Swaps on a minibinder against a YejG family protein

The binder covered one face of a helix, and a smaller neighbouring patch, on a YejG family protein from Erwiniaceae. This face was acidic at one end and basic at the other, with small, mostly nonpolar side chains between. All structures and binding outcomes here were computed, and none was measured.

Target sequence: MVNTLQHSVVHRLPQRYHWCTGPVGQIIEAQTLNGLNSDDDLIGLRLLSHNGESAWETMHMIESALAEIQLVCSVAEWEGEPCLFVHRDDECAATCRLKSFGVGIAEPFLSDRSA

Starting binder: MSRKRRERILEFLLNIQDYAIRLYISVKKRAERARSNSRLHRIFKEFEKIIREILNILNSIFDFLQ

Predicted starting complex, target first:
Amino acid sequence: MVNTLQHSVVHRLPQRYHWCTGPVGQIIEAQTLNGLNSDDDLIGLRLLSHNGESAWETMHMIESALAEIQLVCSVAEWEGEPCLFVHRDDECAATCRLKSFGVGIAEPFLSDRSA
Amino acid sequence: MSRKRRERILEFLLNIQDYAIRLYISVKKRAERARSNSRLHRIFKEFEKIIREILNILNSIFDFLQ
Repeated sequence: MVNTLQHSVVHRLPQRYHWCTGPVGQIIEAQTLNGLNSDDDLIGLRLLSHNGESAWETMHMIESALAEIQLVCSVAEWEGEPCLFVHRDDECAATCRLKSFGVGIAEPFLSDRSA
Repeated sequence: MSRKRRERILEFLLNIQDYAIRLYISVKKRAERARSNSRLHRIFKEFEKIIREILNILNSIFDFLQ
């Protein structure tokens, strides 16, 4: 059931990301100034509409909605919050899928929200 | 445009988007299976790009109708 997603809002994070091997498994890292990682060119989506345990639960539901159509994605912690990571090439497909469940995609902070 | 007519258009659009997303995934998988730098690989990669553009257009139409 995905009805609980229809008021969720995610924000596209400004950085690019890649998977790294850490001490206990793979972890997510932001691409740095040199931007050398072409194979793992990920974008991140952070949940704005939920916090705490509810944010983790909601992000896992979002992950499941994308996995249903075999879109590769993963939920991982970034700066203490659950974020969804997908390959850059898949952003448009992921965005369309999320909007079909009523998930909003927040734009970056801009002065034109009143228009 | 009436609320009922807009809702029917949005439903139609959502069905097209679902179909396009699934096609995108299928084409992407075929491109990955094709031998690198083959003619077939390049053809599937071009289809992949076209479908991404279609999804961008559908996404924009969806936002306009919301």

The target helix presented D89 and D90, then C92, A93, T95 and C96, then R97, K99 and S100. Its neighbouring patch comprised I69, Q70 and L71. The 66-residue binder laid two helices across this surface, so every residue numbered above 66 belongs to the target. Each step applied swaps to the incumbent, the best design so far.

Step 1 put L14F+R22S on the binder, and predicted affinity decreased. In helix 1, L14 had rested against target S100, while R22 sat near the like-charged target R97. Neither replacement made a steady contact, and binder I21 and N59 also lost some packing. Those losses may have outweighed any relief from repulsion. The starting design stayed.

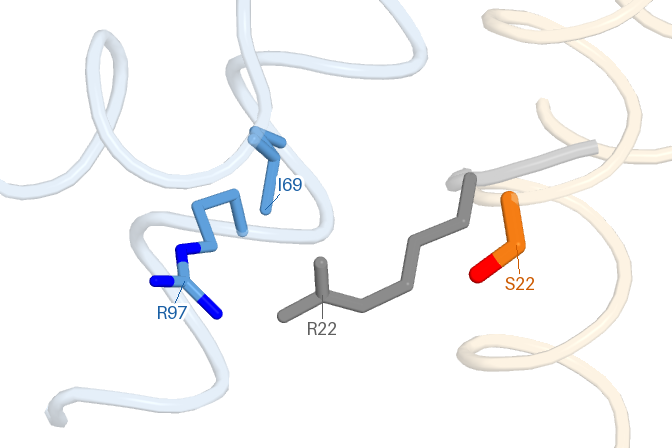
R22S near target I69 and R97, with the old side chain gray, the new one orange and target residues blue. In every panel, a dashed line is a polar contact in that particular model; a bond that most other predictions lack is treated as absent in the text.

In step 2, L14H+N59W+D63T appeared to strongly disfavor modelled binding. In helix 2, N59 had hydrogen-bonded to target K99, and D63 had formed a salt bridge with it. The variant could not be placed reliably, so its contacts were unknown, but replacing both partners of that lysine was a plausible cost.

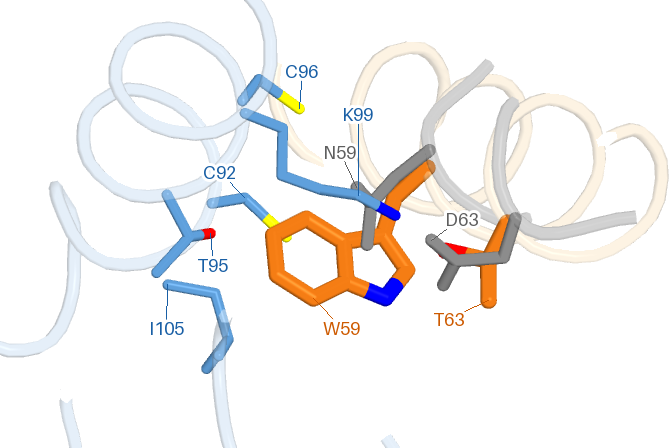
N59W and D63T beside target C92, T95, C96 and K99.

Following E48Q+L55F in step 3, the complex was predicted to be more stable. In helix 2, Q48 removed a negative charge near target D89. F55 kept the leucine's contacts with target A93 and C96 and added C92, as a broad ring can over small side chains. Binder Q17 gained hydrogen bonds to target R97 and S100, although I21 lost some packing. Either swap could have been responsible, and both were carried forward.

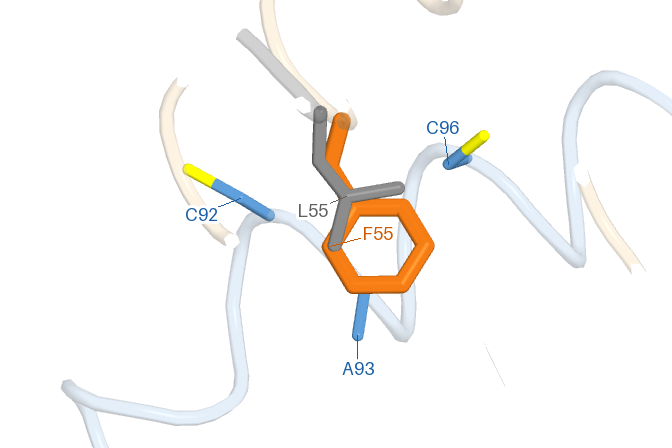
L55F against target C92, A93 and C96.

Step 4 introduced L14K+V27A+N56R, and predicted affinity rose relative to the incumbent. K14 still lay against target S100 and added a hydrogen bond to its backbone, which a leucine side chain cannot make. In helix 2, the longer R56 settled onto target C92, which asparagine had only grazed. Position 27 had no steady contact either way, while binder D18 gained a salt bridge with target R97. The credit could not be divided, and all three swaps joined the incumbent.

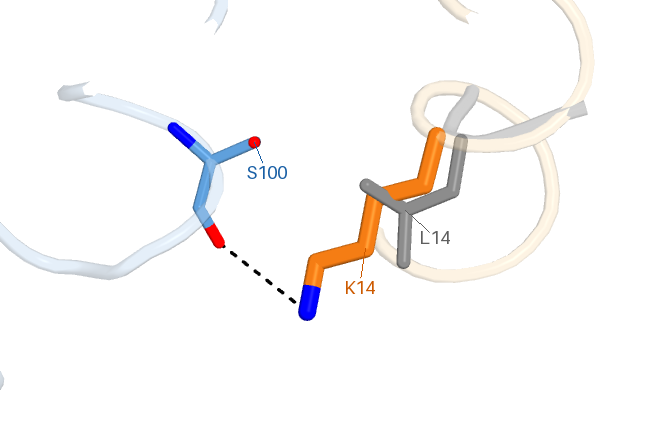
L14K beside target S100.

Taken as a pair, I25V+S36G in step 5 appeared to weaken predicted binding. In helix 1, V25 touched target Q70 as isoleucine had, and loop position 36 stayed off the interface. The contacts did not explain the decline.

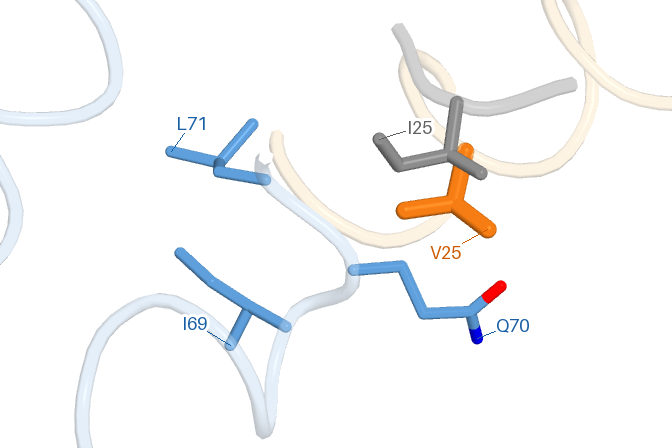
I25V beside target I69, Q70 and L71.

After D18Y+I25V+R30L in step 6, the modelled complex was less stable. Neutral Y18 gave up the salt bridge to target R97, and neighbouring Q17 lost hold of the same arginine. V25 still met target Q70, and position 30 made no steady contact. The loosening around R97 seemed a likely contributor.

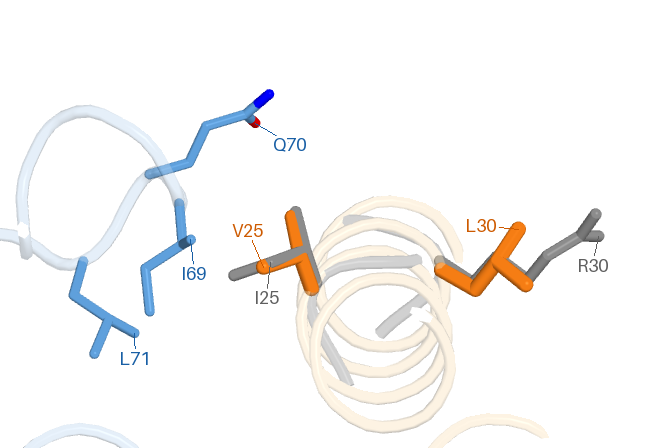
I25V and R30L, with target I69, Q70 and L71.

Step 7 placed Q17R+I25M+K28E on helix 1, and predicted affinity fell sharply. No dependable bound arrangement emerged. Q17 had hydrogen-bonded to target C96, R97 and S100, and K28 had paired with target D90. Arginine near R97 and glutamate near D90 could have brought repulsion to both ends of the site.

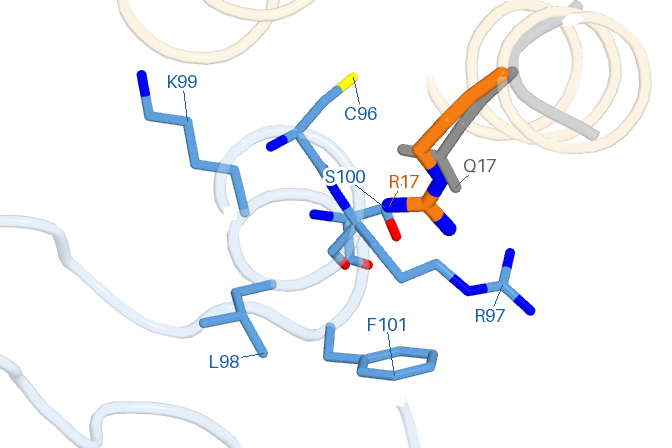
Q17R laid onto the earlier design's pose, near target C96, R97, K99 and S100.

Together, D18Y+F44L in step 8 appeared to disfavor computed binding. Target R97 again lost its salt bridge with position 18 and its hydrogen bond with Q17. Position 44 in helix 2 stayed away from the target, which pointed toward the tyrosine, though an effect on the binder's own fold remained possible.

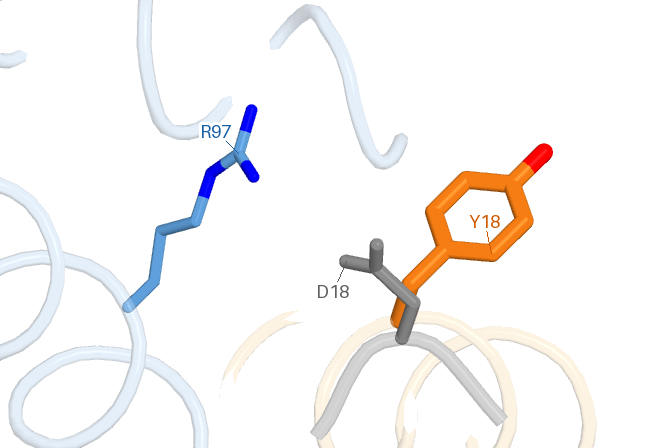
D18Y beside target R97.

With K14R+F55Y+F62A in step 9, the complex was predicted to be far less stable, and its geometry was too uncertain to read. In helix 2, F62 had covered target C96, K99 and S100, a span beyond alanine's reach. Tyrosine at 55 may also have brought a hydroxyl into the nonpolar centre without a partner.

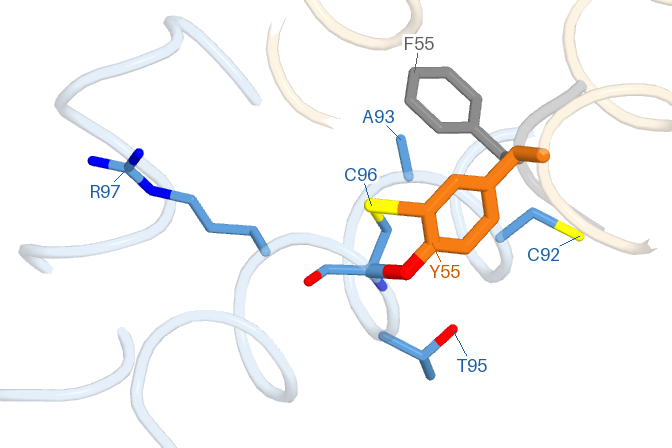
F55Y among target C92, A93, T95, C96 and R97.

Step 10 combined D18Y+I25V, and expected affinity decreased. V25 stayed on target Q70, but Y18 and Q17 both lacked the earlier contacts with target R97, and F62 came off target S100. Every variant carrying D18Y had now lost the salt bridge and fared worse, although that swap was never tested alone.

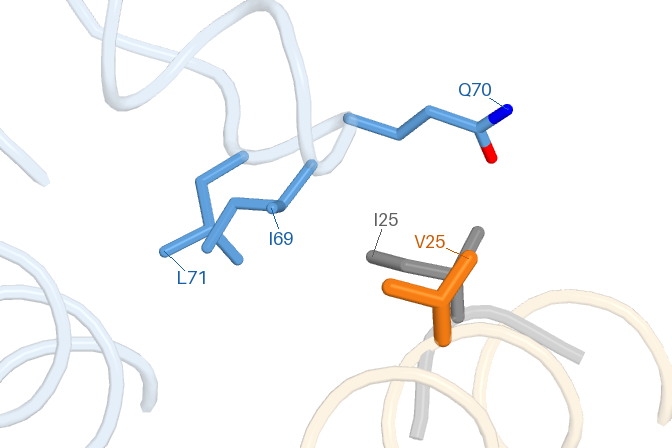
I25V next to target I69, Q70 and L71.

As a set, I21E+I25F+R56M in step 11 appeared neutral for predicted binding. In helix 1, E21 kept its contact with target I69 and added a salt bridge to R97, while F25 spread across target I69, Q70 and L71. M56 met target C92 as arginine had. The gains may have been offset because Q17 lost its hydrogen bond to target R97 and Y24 left target A93. The incumbent was retained.

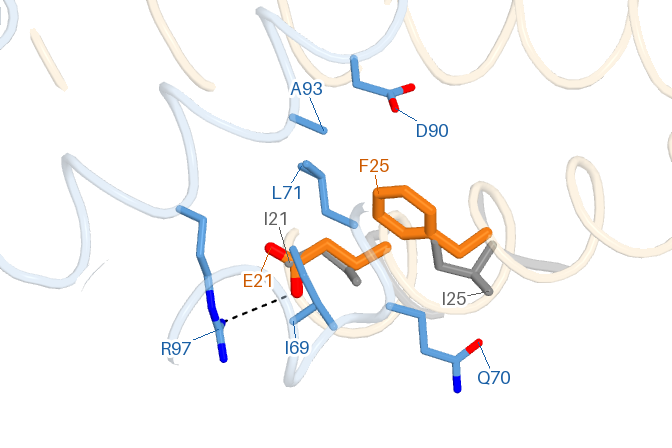
I25F and I21E with target I69, Q70, L71 and R97.

Following Y24M+F55M+N59I in step 12, the modelled complex was much less stable and had no trustworthy arrangement. Y24 in helix 1 had hydrogen-bonded to target D90 and the D89 backbone, and N59 to target T95 and the backbones of C92 and C96. Their nonpolar replacements could not supply those bonds, which probably hurt, as may the loss of the ring at 55.

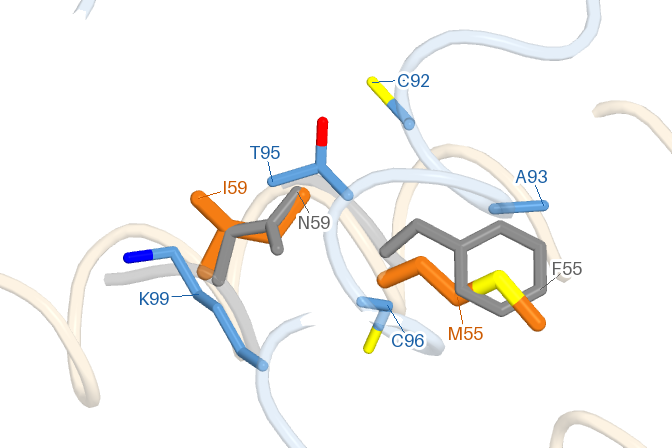
N59I and F55M over target C92, A93, T95, C96 and K99.

Step 13 made Q17K+I25L, and predicted affinity dropped steeply. K17 touched target C96 and S100 but kept none of glutamine's hydrogen bonds, and D18 parted from target R97. An amide both donates and accepts hydrogen bonds, whereas lysine only donates and may have repelled the arginine. Meanwhile position 25 shifted from target Q70 to I69, and binder K29 lost its bond to Q70.

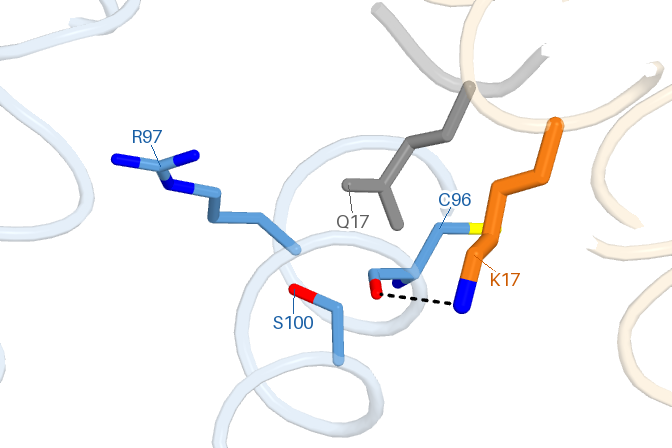
Q17K beside target C96, R97 and S100.

In step 14, I21E+F55V+F62Y appeared to weigh heavily against modelled binding. The smaller V55 no longer reached target A93, while Y62 kept phenylalanine's partners. E21 again paired with target R97, but Q17 and D18 lost that residue and the positive K14 now lay near it. The new salt bridge apparently could not make up for the other changes.

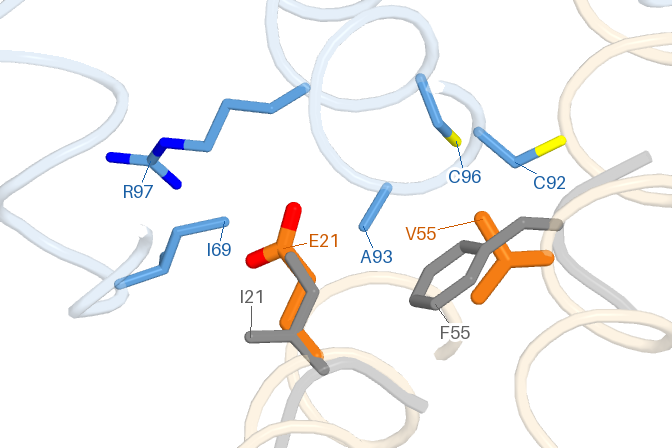
F55V and I21E with target I69, C92, A93, C96 and R97.

After I25V+F55L+N59D in step 15, the computed complex was less stable. V25 moved from target Q70 to L71, and the return to leucine at 55 gave up target C92. D59 formed a salt bridge with target K99 but lost asparagine's hydrogen bonds, plausibly because aspartate has no amide donor for backbone carbonyls. Binder Q17 lost hydrogen bonds too.

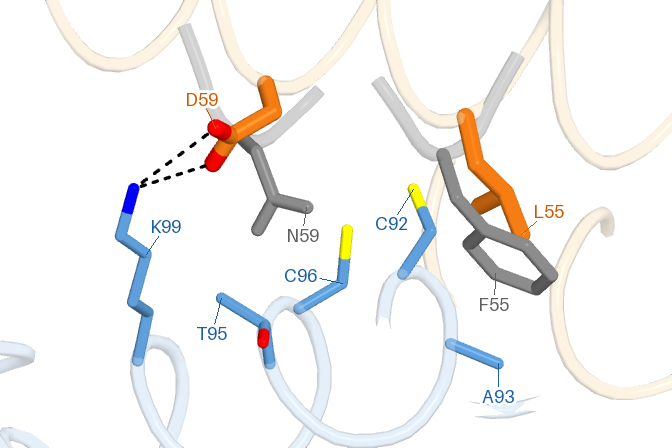
N59D and F55L against target C92, A93, T95, C96 and K99.

Step 16 put L58I+F62T on helix 2, and predicted affinity decreased greatly. I58 retained the contact with target C96, but the short T62 only brushed K99 and left C96 and S100. Binder K14 and Q17 also lost contacts, suggesting that the ring had helped seat both helices.

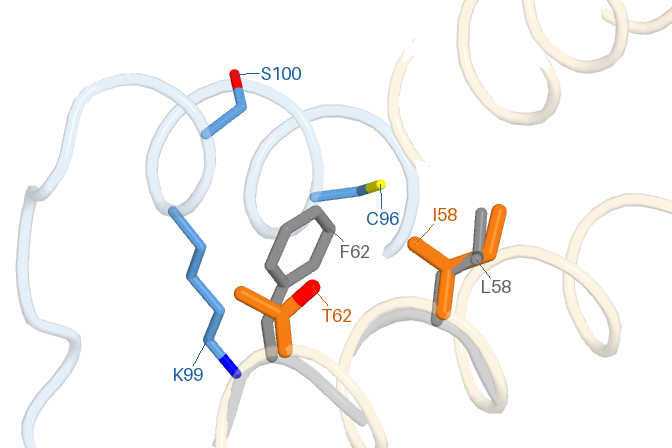
F62T and L58I near target C96, K99 and S100.

Taken together, K14H+F55W+F62Y in step 17 appeared to strongly disfavor predicted binding. H14 lost the backbone hydrogen bond and scarcely reached target S100. W55 kept the same partners, but Y62 came off target C96, and Q17 lost its bonds to target R97 and S100. The bulkier rings may have disturbed the fit, though their effect could not be separated from the histidine's.

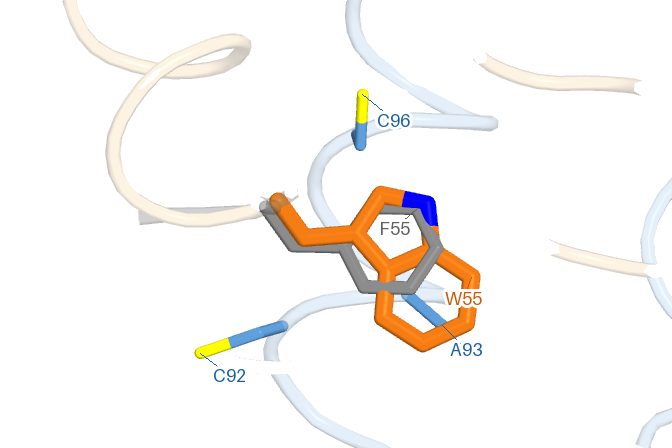
F55W over target C92, A93 and C96.

Following D18E+D63N in step 18, the complex was predicted to be far less stable. E18 kept its charge yet made no steady contact, and Q17 also left target R97. N63 held target K99 by a hydrogen bond in place of a salt bridge. Two conservative swaps had removed two ion pairs, the likely reason for the drop.

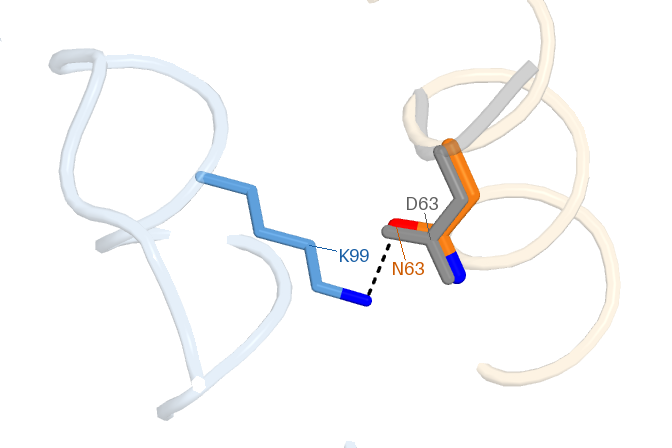
D63N beside target K99.

The best design was the incumbent from step 4, carrying L14K+V27A+E48Q+L55F+N56R. It was predicted to bind far better than the start, through a confidently modelled interface.

Final binder: MSRKRRERILEFLKNIQDYAIRLYISAKKRAERARSNSRLHRIFKEFQKIIREIFRILNSIFDFLQ

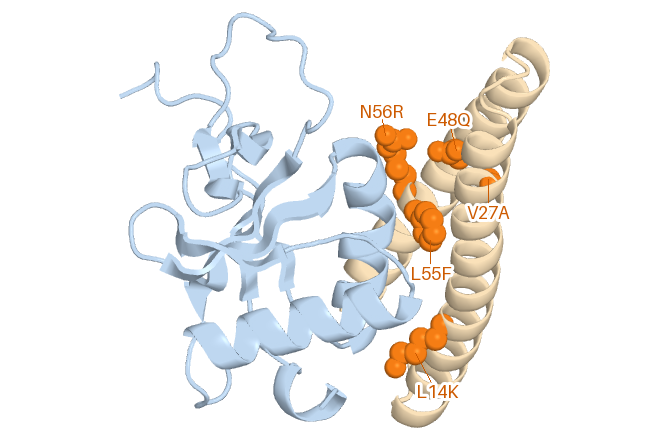
The final complex, with the target pale blue, the binder pale orange and the side chains changed from the start as orange spheres.

With the caution that every swap came in a group, the predictions favored phenylalanine at binder positions 55 and 62, covering the target helix from C92 to S100 with help from R56 and L58. Around these rings they favored hydrogen bonds that reached the target backbone, from neutral amides at 17 and 59, tyrosine at 24 and lysine at 14. At the edges they favored complementary charge: aspartates at 18 and 63 for target R97 and K99, lysine at 28 for target D90, and a neutral residue at 48 near target D89. Binder I21, I25 and K29 covered the neighbouring patch, where one set of replacements was tolerated. The predictions argued against shrinking or enlarging the two phenylalanines, setting like charges opposite each other, and loosening the joint hold of Q17 and D18 on target R97.